The target is (R)-S-adenosyl-L-methionine hydrolase from Pyrococcus horikoshii.

Target sequence: MITLTTDFGLKGPYVGEMKVAMLRINPNAKIVDVTHSVTRHSILEGSFVMEQVVKYSPKGTVHVGVIDPGVGTERRAIVIEGDQYLVVPDNGLATLPLKHIKVKSVYEIIPDKIRKFTGWEISSTFHGRDIFGPAGALIEKGIHPEEFGREIPVDSIVKLNVEPRKEGDVWILKVIYIDDFGNVILNLENYEKPRTVELLDFNLRLPYLETYGLVEKGEMLALPGSHDYLEIAVNMGSAAERLNVKVGDELRVRLL

Starting minibinder sequence: MEELNRLYDEIRVAVKAKDKARKRALIAQFDVAYDAFMEAGEGTEEENHQARMMRHGVNGMRK

Predicted complex (target, then binder):
């Protein structure tokens, strides 16, 4: 099974072109679209999305992620080999999904070797069709990454700086995702469930509850997200708009 | 759209009262009304967004 996570959108032909290219290589490929609507060039959002899919995917799944603002530049194209595979630009996209993979080896993809398998030229602007998609299809077909890449050190992978920090009793957290409803997902997991969450930058104290419906319409709460991260929401409203925050912003949070 | 709002509010009341039988009955009514609202296709973009938000909230209250 191959999963696809991109920022291409569905309006243009790009998703279709990538899938056709993959199916030319592996006609029996089982392709699952996770999303193609990652915010354009948002590597952190894409990393969150890929993490959620890796957590629930069976062993051997090949995850192709293409959020690639650096296409055609010096950034590496990589395969992370483990109990699951990541096929991604080496730009930090692997940061969150990698937490859930028992890594064996990492390979830098060699474009000339991919071209020998595909039989067509690599565009400087569409590596999803010409490199990442094809690499995923080859792996699912049973071609080992060493046949089209060279091994590189596992610790050389680019990582985003998204680890939660704690200073005394105050968490310094980042907004890692904002969903379609405007719910704000923070980079804190495995915490002791509080009764109250304090947003220090806003002088707000929020009840910590299991569901949105336990506060009045328009009221803000904190809750356990289905993604296992701390979530801030407004019942029938947008927490992101209310707080005027975006992905990447920092919040100071106290759990009471 | 008024029916969806009313049912959403009544579901919340049933949840707070821990009345599982009433909650279940109201959610069933909400699901029917939601499907009818979305199938009719007569909602504005804002109304459709609000309906989806209510359904998302209802999904969190089903247990």
């Amino acid at each position: 099974m191959i999963t696809l996570t991109t920022d291409f959108g569905l309006k243009g032909p790009y998703v279709g072109e990538m899938k056709v290219a993959m199916l030319r290589i592996n006609p029996n490929a089982k392709i699952v679209d996770v999303t193609h609507s990652v915010t354009r060039h948002s590597i952190l959002e894409g990393s969150f999305v890929m993490e959620q899919v890796v957590k629930y995917s069976p062993k051997g799944t090949v995850h192709v992620g293409v959020i690639d603002p650096g296409v055609g530049t010096e950034r590496r194209a990589i395969v992370i080999e483990g109990d699951q595979y990541l096929v991604v630009p080496d730009n930090g996209l692997a940061t969150l999904p990698l937490k859930h993979i028992k890594v064996k080896s990492v390979y830098e993809i060699i474009p000339d070797k991919i071209r020998k398998f595909t039989g067509w030229e690599i565009s400087s602007t569409f590596h999803g069709r010409d490199i990442f998609g094809p690499a995923g299809a080859l792996i699912e077909k049973g071609i080992h990454p060493e046949e089209f890449g060279r091994e590189i050190p596992v610790d050389s992978i680019v990582k985003l700086n998204v680890e939660p920090r704690k200073e005394g009793d105050v968490w310094i957290l980042k907004v890692i995702y904002i969903d379609d409803f405007g719910n704000v997902i923070l980079n804190l997991e495995n915490y002791e469930k509080p009764r109250t969450v304090e947003l220090l930058d806003f002088n707000l104290r929020l009840p910590y509850l299991e569901t949105y419906g336990l506060v009045e319409k328009g009221e803000m709460l904190a809750l356990p997200g289905s993604h296992d991260y701390l979530e801030i929401a407004v019942n029938m409203g947008s927490a992101a708009e209310r707080l005027n925050v975006k992905v990447g912003d920092e919040l100071r949070v106290r759990l009471l | 759209m008024e029916e969806l709002n009313r049912l959403y509010d009544e579901i919340r009341v049933a949840v707070k009262a821990k009345d599982k039988a009433r909650k279940r009955a109201l959610i069933a009514q909400f699901d029917v009304a939601y499907d009818a609202f979305m199938e009719a296709g007569e909602g504005t973009e804002e109304e459709n967004h609000q309906a989806r938000m209510m359904r998302h909230g209802v999904n969190g209250m089903r247990k």

All structures and binding effects described here were predicted by computation, not measured in a laboratory.

## Variant 1: Val15Ile

Val15Ile left predicted binding essentially unchanged. Val15, on the binder's first helix, only grazed the target's Leu214, and the slightly larger isoleucine rested against it more fully. Elsewhere, binder Arg52 came into contact with the target's Phe181. These additions apparently counted for little, and the starting design remained the baseline.

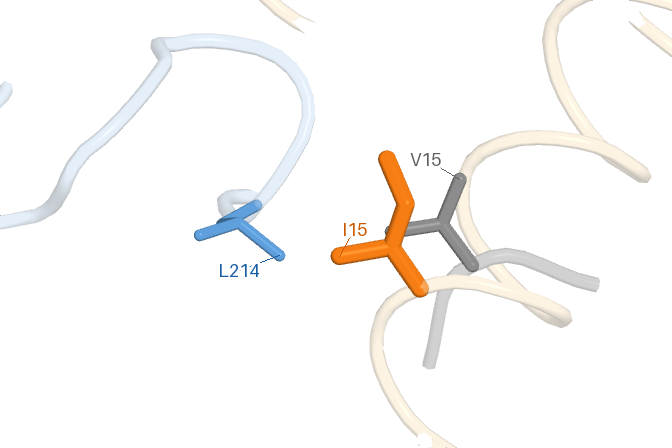
Val15Ile beside target Leu214, with the old side chain in gray, the new one in orange and the target in blue. Throughout, dashed lines are the polar contacts of just the one model drawn; only those that persist from model to model count as bonds in the text.

## Variant 2: Met53Gln

With Met53Gln, predicted binding was stronger. Met53, on the binder's third helix, lay against the target's Phe181, Met236 and Gly237. Glutamine, which has a similar reach but ends in an amide, stayed against Phe181 and Met236 and formed a hydrogen bond to the Gly237 backbone.

That bond is the likeliest source of the gain. Binder Arg52 also met Phe181, but it had done so in variant 1 without a clear benefit. The edit was carried into the baseline.

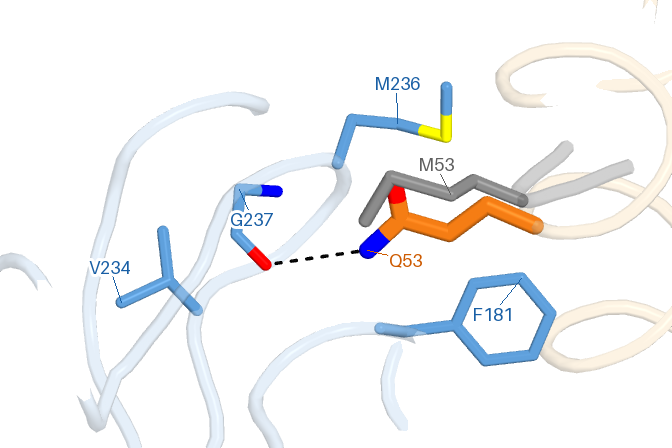
Met53Gln with target Phe181, Val234, Met236 and Gly237.

## Variant 3: Gln53Tyr

Gln53Tyr was predicted to be severely damaging. The variant could not be placed reliably on the target, so there were no new contacts to compare with those of Gln53. A rigid aromatic ring may fit poorly where the slender glutamine lay against the target's Phe181 and Met236 and reached the Gly237 backbone. Gln53 was kept.

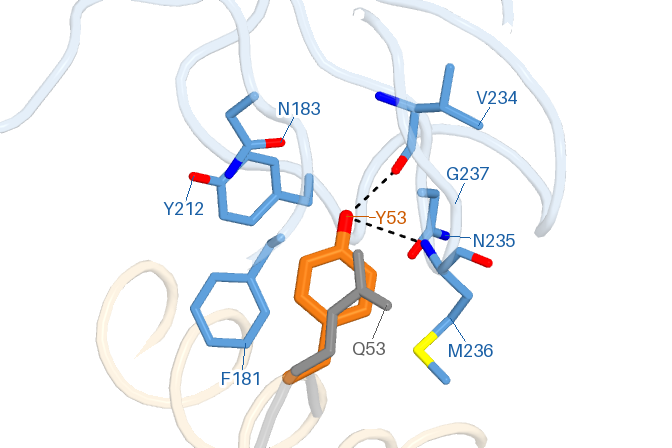
Gln53Tyr amid target residues including Phe181, Tyr212, Met236 and Gly237.

## Variant 4: Arg52Leu

Predicted binding weakened with Arg52Leu. In the baseline, Arg52 on the binder's third helix leaned against the target's Phe181, and leucine touched the same ring, so the contacts alone do not explain the loss. Arginine's flat, charged end can interact favorably with aromatic rings in a way that leucine cannot, which may have mattered here. The edit was dropped.

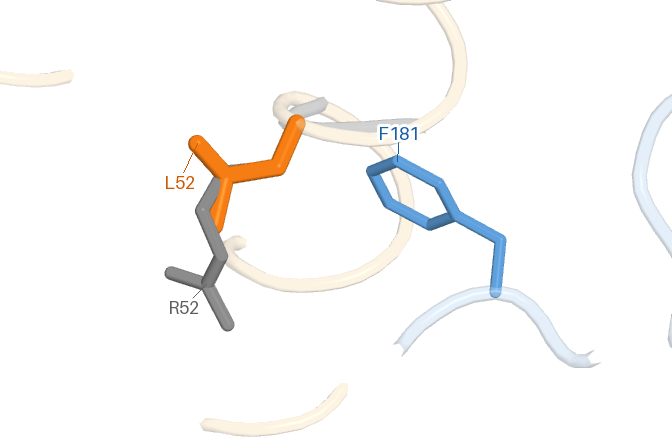
Arg52Leu next to target Phe181.

## Variant 5: Met61Arg

Met61Arg made predicted binding much weaker. Met61, near the end of the binder's third helix, had rested against the target's Thr211, and with arginine there the model gave no trustworthy arrangement of the complex. Bringing a charge into a spot that accommodated a nonpolar side chain could be costly, though no structure supported that explanation. The baseline retained Met61.

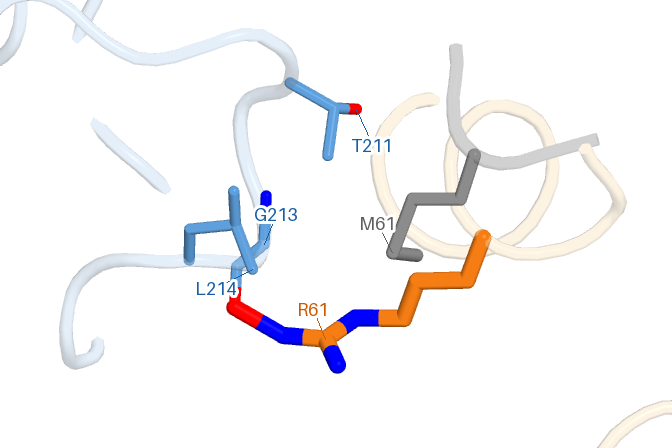
Met61Arg near target Thr211, Gly213 and Leu214.

## Variant 6: Gln53Ala

Gln53Ala was predicted to do serious damage to binding, and it left the binder's position on the target uncertain. Alanine has only a methyl group, so it presumably could neither fill glutamine's place against the target's Phe181 and Met236 nor offer a side-chain hydrogen bond to Gly237. Together with the tyrosine result, this suggested that the position needs a side chain of intermediate size. The baseline stayed as it was.

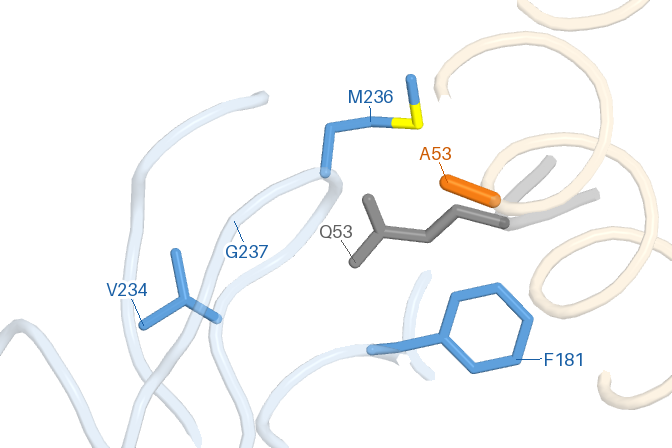
Gln53Ala with target Phe181, Val234, Met236 and Gly237.

## Variant 7: Lys16Glu

The charge reversal Lys16Glu gave weaker predicted binding. Lys16, on the binder's first helix, lay along the target's Leu214 and formed a salt bridge with its Glu216. Glutamate preserved the Leu214 contact but lost the bridge, and probably put like charges near each other.

Binder Asn5 picked up a hydrogen bond to the target's Lys217, and binder Arg12 settled against Glu216, but these did not make up the difference. Lys16 was retained.

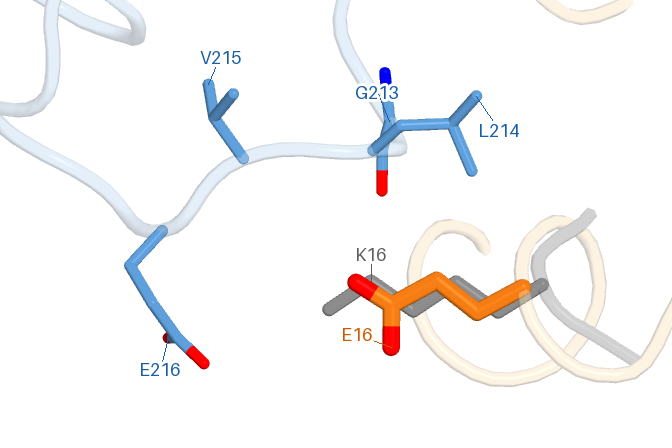
Lys16Glu alongside target Gly213, Leu214, Val215 and Glu216.

## Variant 8: Asn5His

Asn5His was predicted to be tolerated, with no clear gain or loss. In the baseline, Asn5 near the start of the binder's first helix only brushed the target's Lys217. Histidine brushed both Lys217 and Met236 without engaging either firmly. Exchanging one loosely placed, largely neutral side chain for another seemed to matter little, and the edit was not adopted.

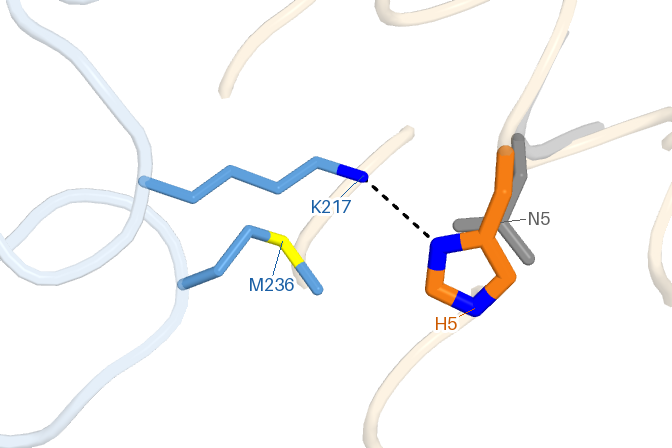
Asn5His near target Lys217 and Met236.

## Variant 9: Gln50Asp

Predicted binding stayed about level with Gln50Asp. Gln50, on the binder's third helix, made only glancing contact with the target's Met236, while aspartate sat against it more closely. A carboxylate has little to gain from a methionine side chain, and it found no salt bridge, which may be why the closer contact brought no advantage. Gln50 stayed in the baseline.

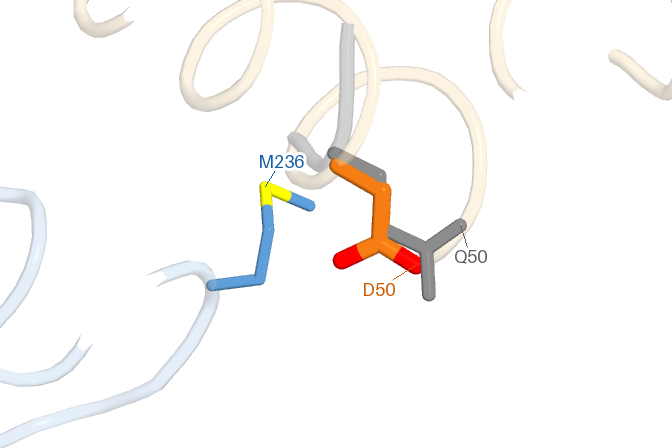
Gln50Asp beside target Met236.

## Variant 10: Arg12Lys

Arg12Lys preserved the positive charge, yet predicted binding was far weaker. Arg12, on the binder's first helix, lay against the target's Gly213, donated a hydrogen bond to the Val215 backbone and formed a salt bridge with Glu216. The lysine variant yielded no dependable model of the complex.

Arginine's broad guanidinium group can serve several partners at once, and lysine's shorter side chain and single amino group probably could not reproduce that arrangement. Arg12 was kept.

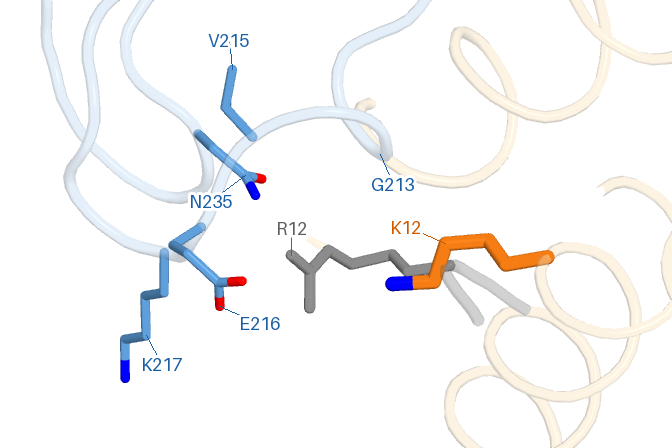
Arg12Lys with target Gly213, Val215, Glu216, Lys217 and Asn235.

## Variant 11: Asn5Asp

Asn5Asp was predicted to be advantageous. Where the binder's Asn5 had only skimmed the target's Lys217, aspartate formed a salt bridge with it. The two side chains are nearly identical in size and shape, so the negative charge most likely supplied the gain. The baseline now carried Asn5Asp/Met53Gln.

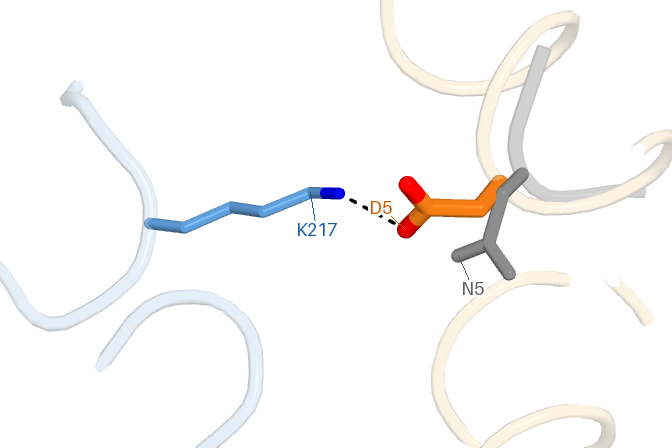
Asn5Asp next to target Lys217.

## Variant 12: His56Leu

With His56Leu, predicted binding was weaker. His56, on the binder's third helix, nestled against the target's Phe181 and Tyr212 and formed a hydrogen bond to Tyr212. Leucine still touched both aromatic residues but had no polar atoms in its side chain to maintain the bond. The site appeared to reward a polar ring over a purely hydrophobic group, and His56 remained.

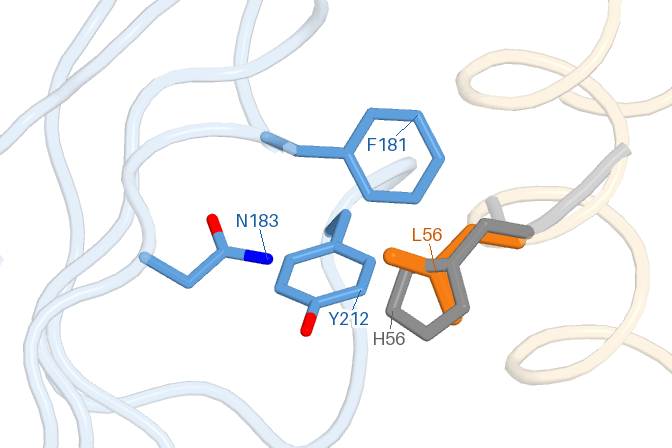
His56Leu with target Phe181, Asn183 and Tyr212.

## Variant 13: Lys16Trp

Lys16Trp was predicted to be damaging. Tryptophan lay against the target's Leu214, as the binder's lysine had, but could not form the salt bridge with Glu216. Glutamate and tryptophan had now both kept the Leu214 contact, lost the bridge and fared worse, which pointed to the positive charge as the valuable feature of Lys16. The baseline was unchanged.

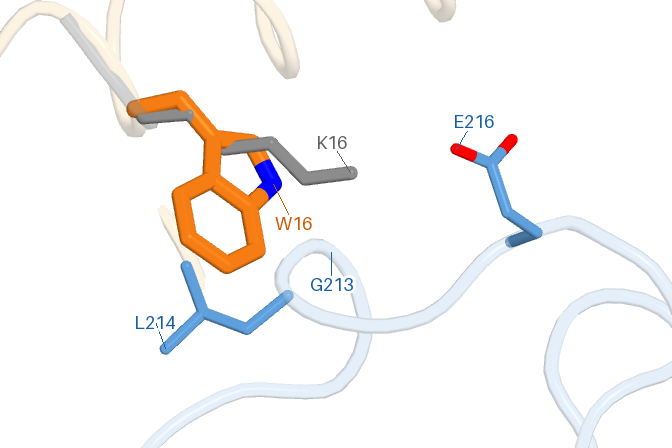
Lys16Trp near target Gly213, Leu214 and Glu216.

## Variant 14: Gln53Met

Gln53Met, which restored the original residue in a binder that now had Asp5, made predicted binding much weaker. Methionine lay against the target's Phe181, Met236 and Gly237, but glutamine's hydrogen bond to the Gly237 backbone was gone.

Other contacts shifted too. The binder's His56 lost its hydrogen bond to target Tyr212, and the backbone of binder Gly60 lost its bond to target Thr211. Instead, the backbones of binder Met53 and Gly57 bonded to Tyr212, while binder Val15 and Met61 rested against Leu214 and Thr211, respectively. This rearrangement suggests that Gln53 helps seat the third helix, and it may explain why the loss exceeded the gain in variant 2. Gln53 was retained.

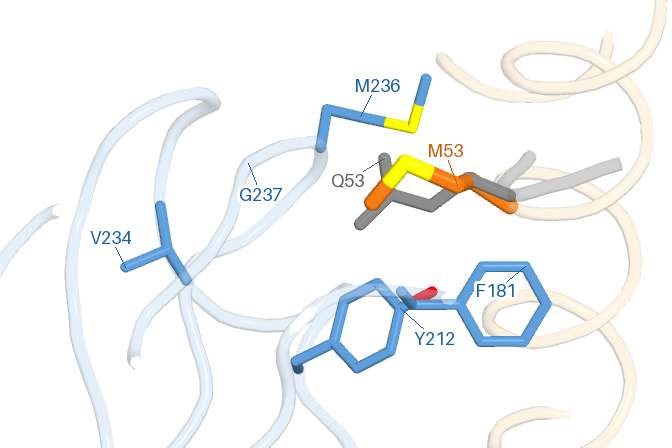
Gln53Met with target Phe181, Tyr212, Val234, Met236 and Gly237.

## Variant 15: Asp5Ile

Predicted binding fell sharply with Asp5Ile. The salt bridge from the binder's Asp5 to the target's Lys217 disappeared, and isoleucine made no consistent contact with the target. This fitted a preference for negative charge here, although the lost bridge may not explain the whole drop, since going from asparagine to aspartate had made a smaller difference. Asp5 stayed.

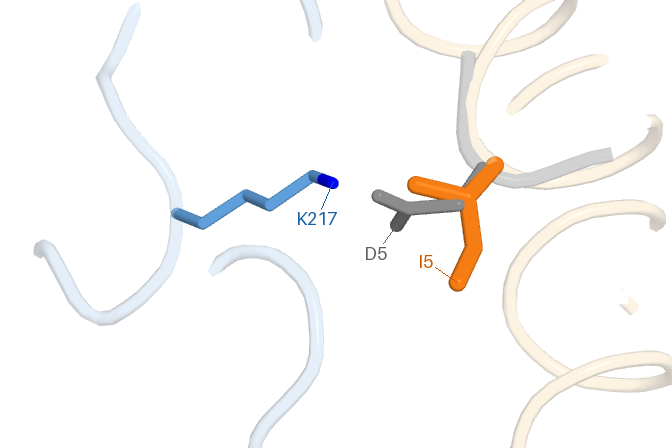
Asp5Ile near target Lys217.

## Variant 16: Val15Tyr

Val15Tyr strengthened predicted binding. The binder's Val15 had hardly reached the target's Leu214, whereas tyrosine lay against both Leu214 and Thr211. Isoleucine had improved the Leu214 contact without a clear benefit, so the gain probably came from the ring's longer reach and broader surface. The edit was carried forward, giving a baseline of Asn5Asp/Val15Tyr/Met53Gln.

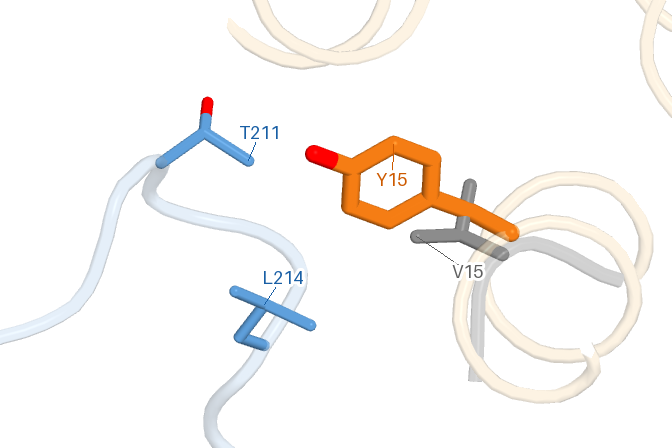
Val15Tyr with target Thr211 and Leu214.

## Variant 17: Gln53Leu

Gln53Leu gave weaker predicted binding. Leucine kept the contacts with the target's Phe181 and Met236 but could not hydrogen-bond to the Gly237 backbone, and the binder's His49 and Arg52 both lost touch with Phe181. As with methionine, a nonpolar side chain of roughly the same size fell short, supporting the idea that glutamine's amide matters. The edit was not kept.

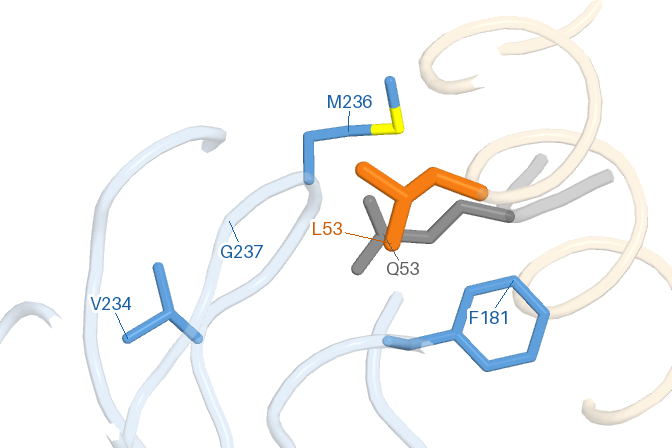
Gln53Leu with target Phe181, Val234, Met236 and Gly237.

## The best design and what the target favors

The best design was variant 16, Asn5Asp/Val15Tyr/Met53Gln. Its predicted binding was much stronger than that of the starting design, and its interface was modelled with confidence.

Final sequence: MEELDRLYDEIRVAYKAKDKARKRALIAQFDVAYDAFMEAGEGTEEENHQARQMRHGVNGMRK

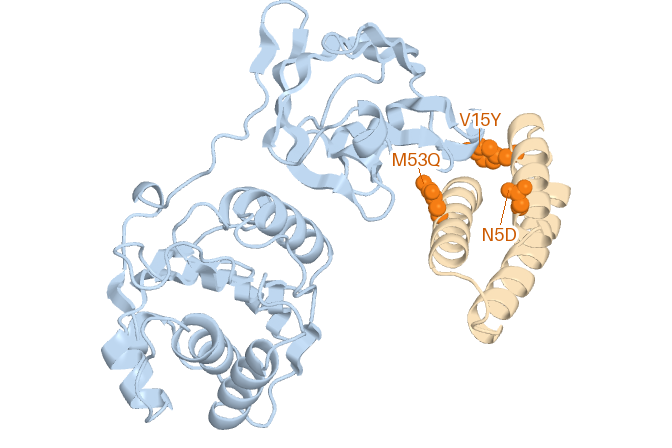
The whole final complex, with the target in pale blue, the binder in pale orange and the side chains that differ from the start as orange spheres.

On the binder's first helix, the predictions favor charges that complement the target: aspartate at position 5 for Lys217, and arginine at 12 and lysine at 16 for Glu216. Arg12 also bonded to the target's backbone at Gly213 and Val215 in the final model, and lysine was no substitute. Position 15 did best with an aromatic side chain long enough to span Thr211 and Leu214. Binder Asp9 also paired with Lys217, and binder Tyr8 touched Lys217 and Met236 while hydrogen-bonding to Asn235, but neither was varied.

On the third helix, the predictions favor side chains that combine close contact with polar chemistry: glutamine at 53 against the target's Phe181 and Met236 and bonded to Gly237, histidine at 56 bonded to Tyr212, and arginine at 52 against Phe181. Position 50 tolerated aspartate. Binder His49, against Asp180 and Phe181, and binder Met54, against Met236, went untested.

The predictions argue against giving up the salt bridges at binder positions 5 and 16, placing a very small or bulky residue at 53, or replacing Met61 with arginine. They also argue against nonpolar substitutes at 52, 53 and 56, even though the target surface facing them looks hydrophobic.